This site on type III pantothenate kinase from Weeksellaceae poses a problem of mixed chemistry: greasy helical surface lies beside charged side chains and polar loops. A binder has to cover the first while accommodating the rest.

Target sequence: MGTDIYANLVAAHHLYPEGKKIIIDFGTALTASCIAENGETIGVIIAPGIITSLNSLVGQTAQLPEIELVKPQSVLGLDTVSCMQSGMVYGFLGMVEGFVERINEEVEDQCMVIATGGVSHIYKPLTSKIHIADRLHTLKGLYHLGANI

Starting design, an 81-residue minibinder: GESLFEKLLREVRRARKEALNNEEKLDEIIEELNKKFKELFKEDGYSDEELKDFMEFDKEDKKELRKFFKKDIKEEIRRRQ

The two are predicted to dock like this:
């Protein structure tokens, strides 16, 4: 289990003590981590990160430009930039929503969903499946771990 | 050697100890903590882009951390009474 995953779980347990939680971390990898109310780790999903995926797409496809991660005007684009923006924004949004739905089904509950990582602010307003966005979540976990030792 | 996790924990412990003893310097402590985190992540191989996404505290982040530290300081003083 990675350092950031452990810190994320600890933070969720201490900051939001009731119920099961899912932490979506938009880090170098995209992760979805689930923790029980009692602090036991239920499990983790690890997927490619959005920034690294975009950099790979641009770097390995000579005809594709660098883009900014912003919501395009429509899902289906007619120019390269908006097509790429739609794929990155809506594709990763769909992945996150899918993780939440599948985790909730498996644990037979409706978990509180916390998003962290640098781009979490882009995704929070795009879905009702993310309840909290906190860029400092991982740091708060490290802080709590340090205080308890 | 010492893992990245252990190094980050050590820096957080140091920052907390300083904040408990010198609450008036909290803004400086938060700035130093951010600097140390960026240095440690960079040493561990994180790119400048990744550091910007994960470790750069903007003004709002610093305000939130200040509140977070102040809340902890108040609770720790109460626990010690």
């Amino acid at each position: 289990m990675g350092t950031d995953i452990y810190a994320n779980l600890v933070a969720a347990h201490h900051l939001y003590p009731e119920g099961k939680k899912i932490i979506i971390d938009f880090g170098t990898a995209l992760t979805a981590s689930c923790i029980a109310e009692n602090g036991e780790t239920i499990g983790v999903i690890i997927a490619p990160g959005i920034i690294t995926s975009l950099n790979s797409l641009v770097g390995q496809t000579a005809q594709l430009p660098e883009i900014e991660l912003v919501k395009p005007q429509s899902v289906l684009g007619l120019d390269t930039v908006s097509c790429m923006q739609s794929g990155m924004v809506y594709g990763f949004l769909g992945m996150v929503e899918g993780f939440v739905e599948r985790i909730n089904e498996e644990v037979e509950d409706q978990c509180m969903v916390i998003a962290t990582g640098g781009v979490s602010h882009i995704y929070k307003p795009l879905t009702s499946k993310i309840h909290i966005a906190d860029r400092l979540h991982t740091l708060k976990g490290l802080y709590h771990l340090g205080a308890n030792i | 050697g010492e893992s990245l996790f252990e190094k980050l924990l050590r820096e957080v412990r140091r920052a907390r100890k300083e904040a408990l003893n010198n609450e008036e310097k909290l803004d400086e402590i938060i700035e130093e903590l951010n600097k140390k985190f960026k240095e440690l992540f960079k040493e561990d191989g994180y790119s400048d882009e990744e550091l910007k996404d994960f470790m750069e505290f903007d003004k709002e982040d610093k305000k939130e951390l200040r509140k977070f530290f102040k809340k902890d300081i108040k609770e720790e003083i109460r626990r010690r009474q």

All structures and binding outcomes here are computed predictions, and none has been measured. Each step mutates the binder and compares the variant with the current lead, the best design so far.

## Step 1: L9D+E56Y

Binder L9, in helix 1, packs against target L142 and L145, while loop residue E56 grazes target R135. Is L9D+E56Y predicted to be the better binder?

Result: No, it is predicted to be far worse, and the starting design stays. The variant cannot be placed confidently. A charge against two leucines is a plausible cause, but the mutations are not tested separately.

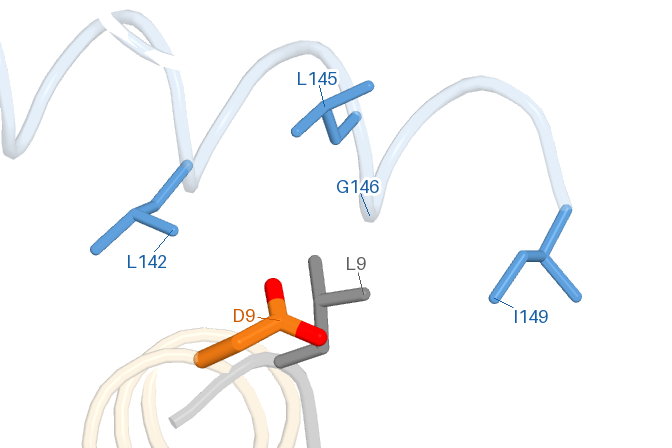
L9D near target L142, L145, G146 and I149, with the old side chain gray, the new one orange and target residues blue, as in all close-ups. Here and below, any dashes link polar atoms that lie close in one sampled model; the discussion ignores those that don't recur across predictions.

## Step 2: E64P

Binder E64, in helix 4, touches target L136 and forms a salt bridge with K140. What happens to affinity with E64P?

Result: Predicted affinity falls sharply, and no reliable pose emerges. Proline removes the charge and probably disrupts the helix.

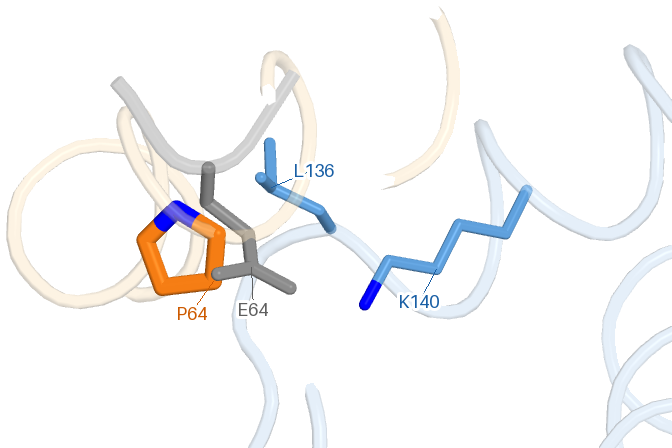
E64P, laid onto the earlier pose, with target L136 and K140.

## Step 3: V12S+R13S

In helix 1, binder V12 rests on target L142 and Y143, and R13 on G146. Assume V12S+R13S is introduced. Is binding predicted to drop?

Result: No, it is predicted to rise, and this variant becomes the current lead. The pose shifts. S12 hydrogen-bonds to the backbone of target L142, Y143 and G146, binder R16 gains a bond to the Y143 backbone, and S13 only brushes G146. Smaller side chains may let helix 1 reach the backbone at the end of the target helix, though neither mutation can be credited alone.

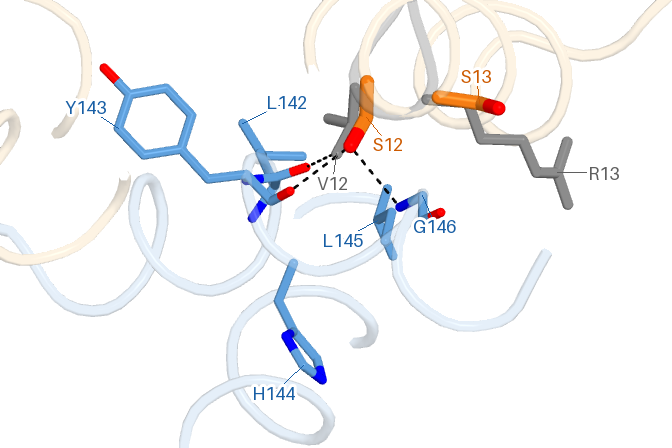
V12S+R13S with target L142 through G146, the old binder laid onto the new pose.

## Step 4: M55V

Binder M55, in a loop, leans on target L139. Is M55V predicted to bind better?

Result: No, it is predicted to be worse and is discarded. V55 makes no lasting target contact, and binder S12 loses its bond to L142. Valine seems too short to replace methionine here.

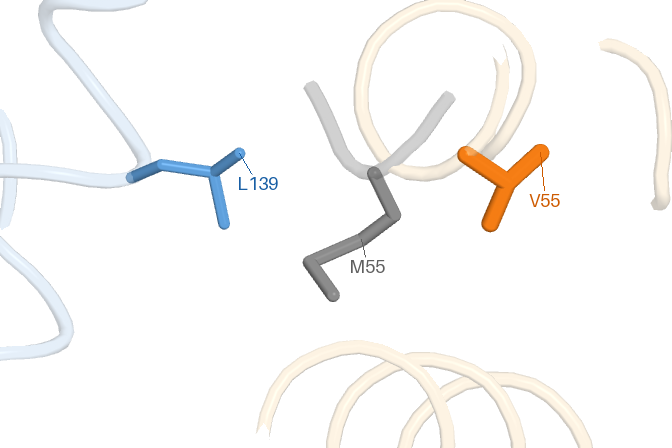
M55V with target L139.

## Step 5: R16A

Binder R16, in helix 1, hydrogen-bonds to the target Y143 backbone and lies against G146 and A147. How does affinity respond to R16A?

Result: Predicted affinity falls steeply. A16 keeps no steady hold on the target, and the bond from binder S12 to L142 disappears. Arginine's reach and hydrogen-bond donors probably anchor this part of helix 1.

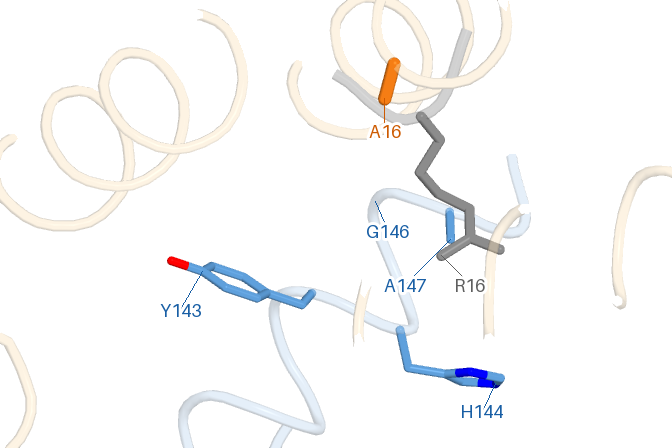
R16A with target Y143, H144, G146 and A147.

## Step 6: S12W

Binder S12 bonds to the backbone of target L142, Y143 and G146. With S12W, is binding predicted to drop?

Result: Yes, it is predicted to drop greatly, leaving no trustworthy pose. Tryptophan probably cannot fit where serine's small hydroxyl meets the backbone.

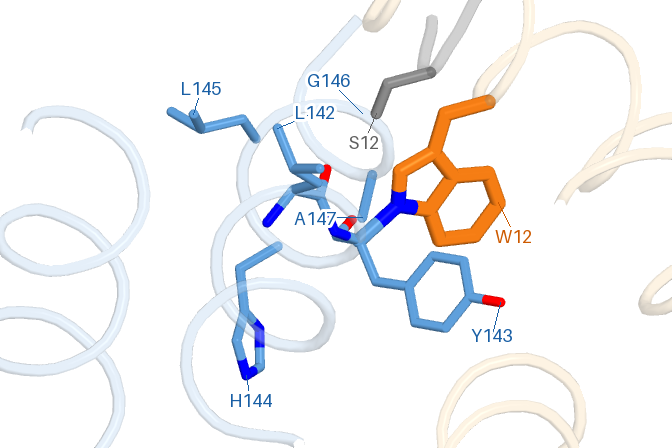
S12W with target L142 through A147.

## Step 7: F69Y

Binder F69, in helix 4, packs against target Y143. Is F69Y the better binder in the prediction?

Result: No, it is predicted to be comparable, so F69 stays. Y69 also meets Y143, suggesting that the ring supplies the contact and the hydroxyl adds little.

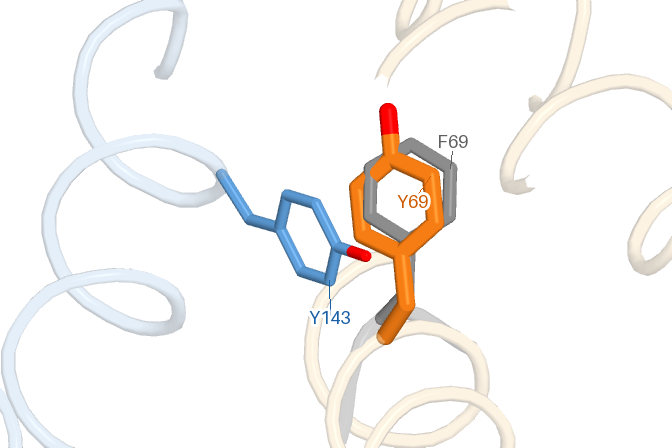
F69Y with target Y143.

## Step 8: L65V

Binder L65, in helix 4, sits against target L136, L139 and Y143. What does L65V do to affinity?

Result: Predicted affinity holds steady, and the current lead is unchanged. V65 reaches the same residues, so a smaller nonpolar side chain appears sufficient.

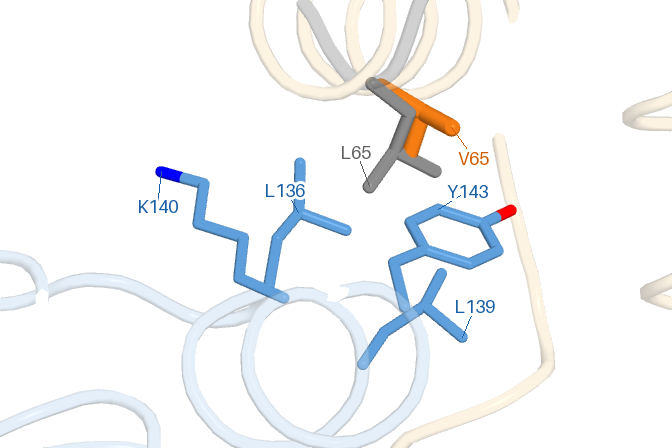
L65V with target L136, L139, K140 and Y143.

## Step 9: I30L

Binder I30, in helix 2, only grazes target Y143. Suppose I30L is made. Is binding expected to weaken?

Result: No, it is predicted to strengthen, and I30L joins the current lead. L30 packs against Y143, perhaps because leucine branches farther from the backbone and reaches the ring more readily. Helix 1 also trades contacts at target T3 for ones at Y6, V10 and H14.

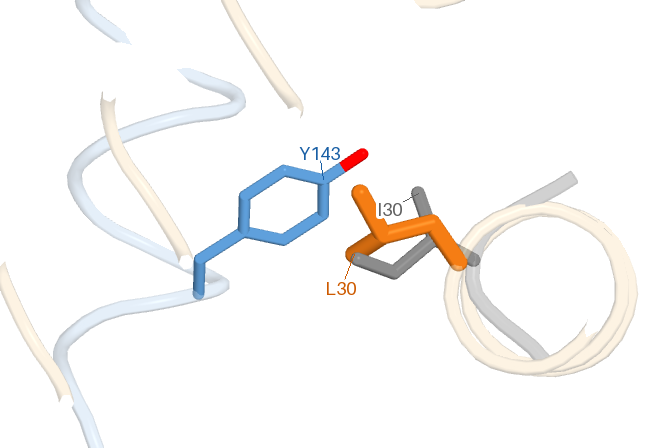
I30L with target Y143.

## Step 10: D61V+F68K

In helix 4, binder D61 forms a salt bridge with target R135 and touches L136, while F68 lies against K140 and Y143. Is D61V+F68K predicted to be the better binder?

Result: No, it is predicted to be far worse, with no dependable pose. Valine cannot form the salt bridge, and lysine would bring a like charge toward target K140. Either could be responsible.

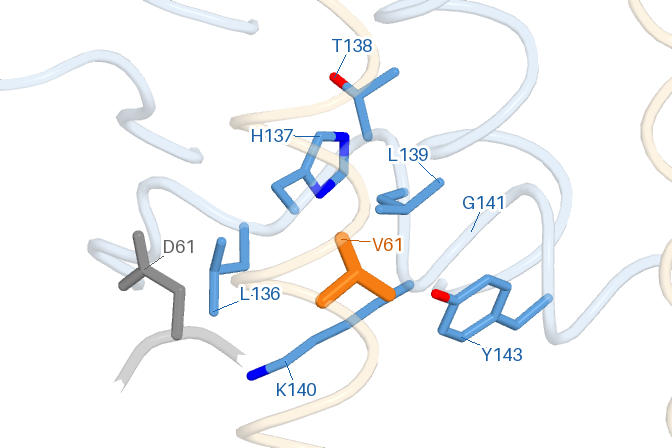
D61V, laid onto the earlier pose, with target residues including L136, L139, K140 and Y143.

## Step 11: D61Y

The current lead retains D61 and its salt bridge to target R135. What happens to affinity with D61Y alone?

Result: Predicted affinity falls sharply, again without a confident placement. Both replacements at this position remove the negative charge, suggesting that it matters, although tyrosine's bulk may also hurt.

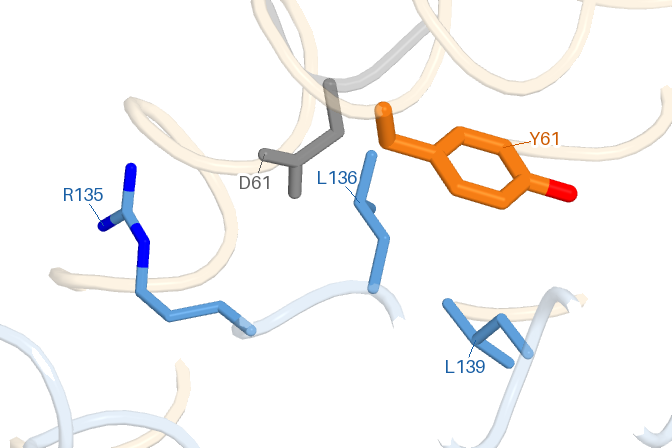
D61Y with target R135, L136 and L139.

## Step 12: L65H

Binder L65 still contacts target L136, L139 and Y143. Assume L65H is introduced. Is binding predicted to drop?

Result: Yes, it is predicted to drop steeply. H65 keeps the leucine contacts but loses Y143. Since valine is tolerated, histidine's polarity or flat shape probably suits this greasy patch poorly.

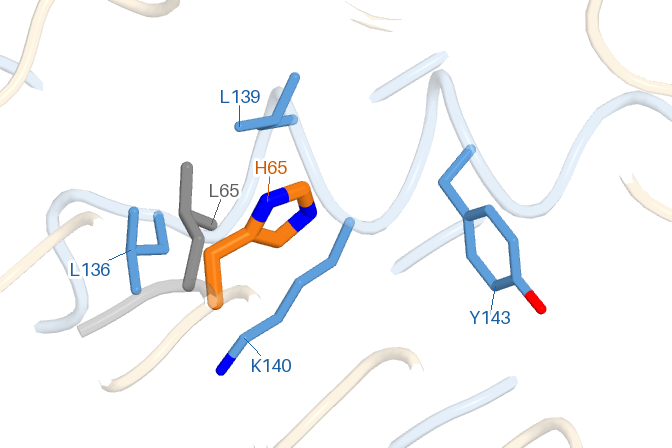
L65H with target L136, L139, K140 and Y143.

## Step 13: S12V+F68M

Binder S12 bonds to the target backbone at L142, Y143 and G146, and F68 packs against K140 and Y143. Is S12V+F68M predicted to bind better?

Result: No, it is predicted to be much worse. The pose shifts, and V12 touches Y143 and G146 without hydrogen bonds, while M68 keeps phenylalanine's partners. Losing the hydroxyl is a likely cause, but F68M may contribute.

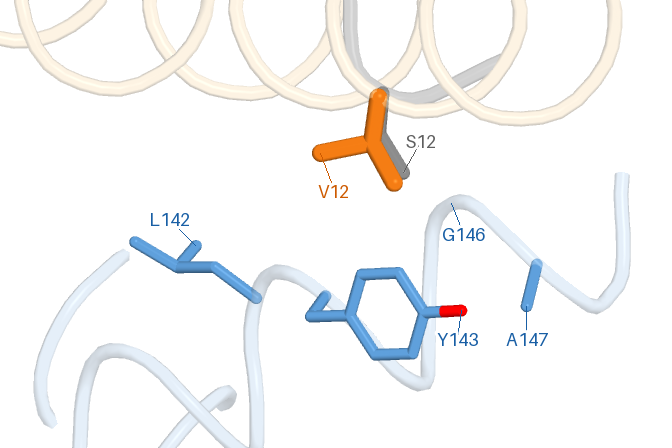
S12V with target L142, Y143, G146 and A147, the old binder laid onto the new pose.

## Step 14: L9V

Binder L9 now rests on target L145 and I149. How does affinity respond to L9V?

Result: Predicted affinity stays about level, so L9 remains. V9 keeps L145 and gives up I149, suggesting that modest nonpolar contact is enough.

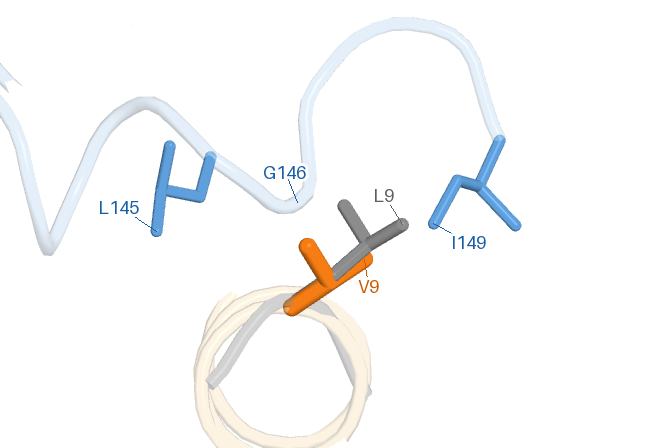
L9V with target L145, G146 and I149.

## Step 15: L8E

Binder L8, in helix 1, only brushes target L142 and L145. With L8E, is binding expected to drop?

Result: Yes, a large drop is predicted. The pose shifts, and E8 finds no stable target partner. Losing such light contacts hardly explains this; the charge may disturb the binder's own packing.

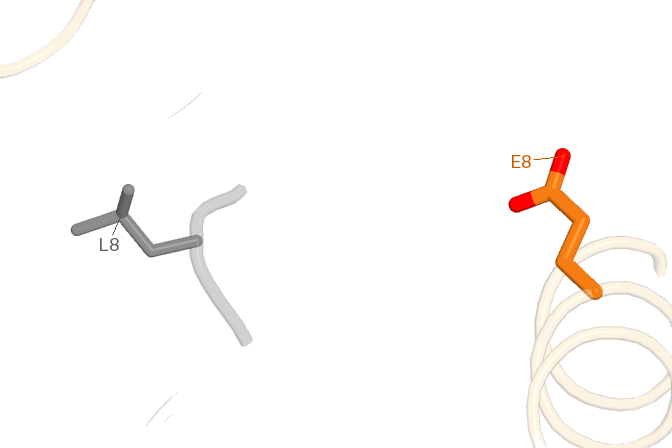
L8E, the old binder laid onto the new pose, with no target residue close enough to draw.

## Step 16: R79E

Binder R79, late in helix 4, hydrogen-bonds to target N148 and the backbone of A147. Is R79E predicted to be the better binder?

Result: Yes, it is predicted to be better and becomes the current lead. E79 merely grazes N148. Elsewhere, binder Y46 regains a hydrogen bond to target D4, S13 settles against G146, and helix 1 returns to T3 from Y6, V10 and H14. These exchanges do not clearly explain the gain.

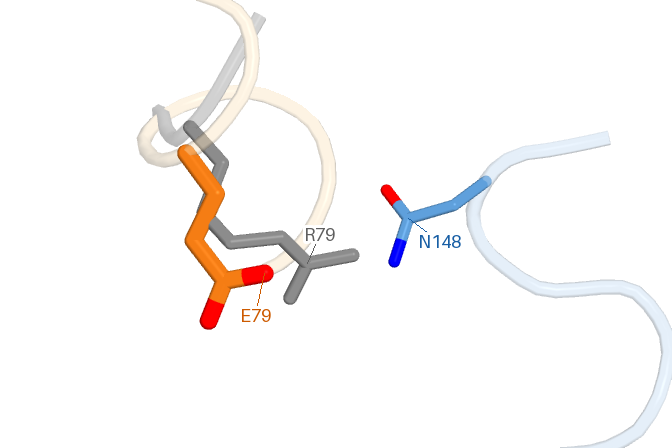
R79E with target N148, the old binder laid onto the new pose.

## Step 17: F57H

Binder F57, in a loop, packs against target L139. What happens to affinity with F57H?

Result: Predicted affinity holds steady, and F57 stays. H57 only skims L136 and L139, so close packing here seems dispensable, though new contacts from binder F68 and R80 may compensate.

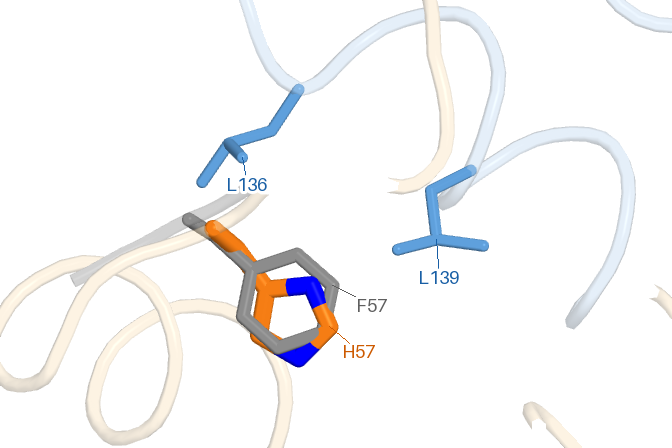
F57H with target L136 and L139.

## What this target wants

The best design carries V12S+R13S+I30L+R79E and is predicted to bind far better than the start, with a confidently modelled interface.

Final sequence: GESLFEKLLRESSRARKEALNNEEKLDEILEELNKKFKELFKEDGYSDEELKDFMEFDKEDKKELRKFFKKDIKEEIRERQ

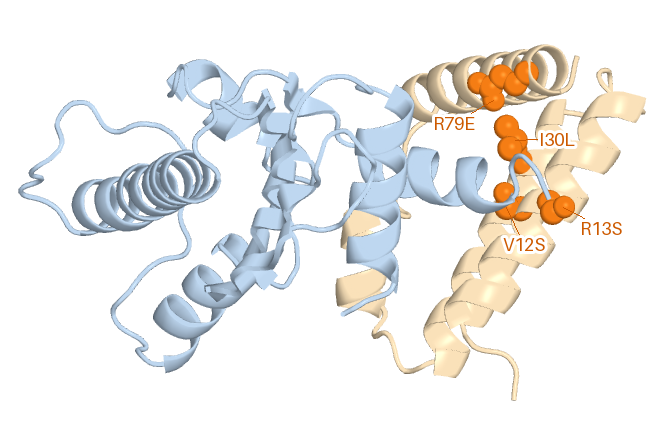
The final complex, with the target pale blue, the binder pale orange and side chains that differ from the start as orange spheres.

The predictions favor nonpolar cover over target L136, L139, L142 and Y143, supplied by binder L30, L33, F37, F41, F54, M55, L65, F68 and F69. Leucine is preferred to isoleucine at binder position 30, and methionine to valine at 55. Positions 9 and 65 accept leucine or valine, 69 accepts tyrosine, and 57 tolerates histidine.

Around that core, they favor specific polar partners: binder S12 and R16 for the target backbone around Y143, and the acids D61 and E64 facing target R135 and K140. Glutamate is preferred to arginine at binder position 79, for unclear reasons.

The changes they disfavor in the binder include bulk at 12, shortening R16 or M55, replacing the acid at 61, proline at 64, histidine at 65 and a negative charge at 8.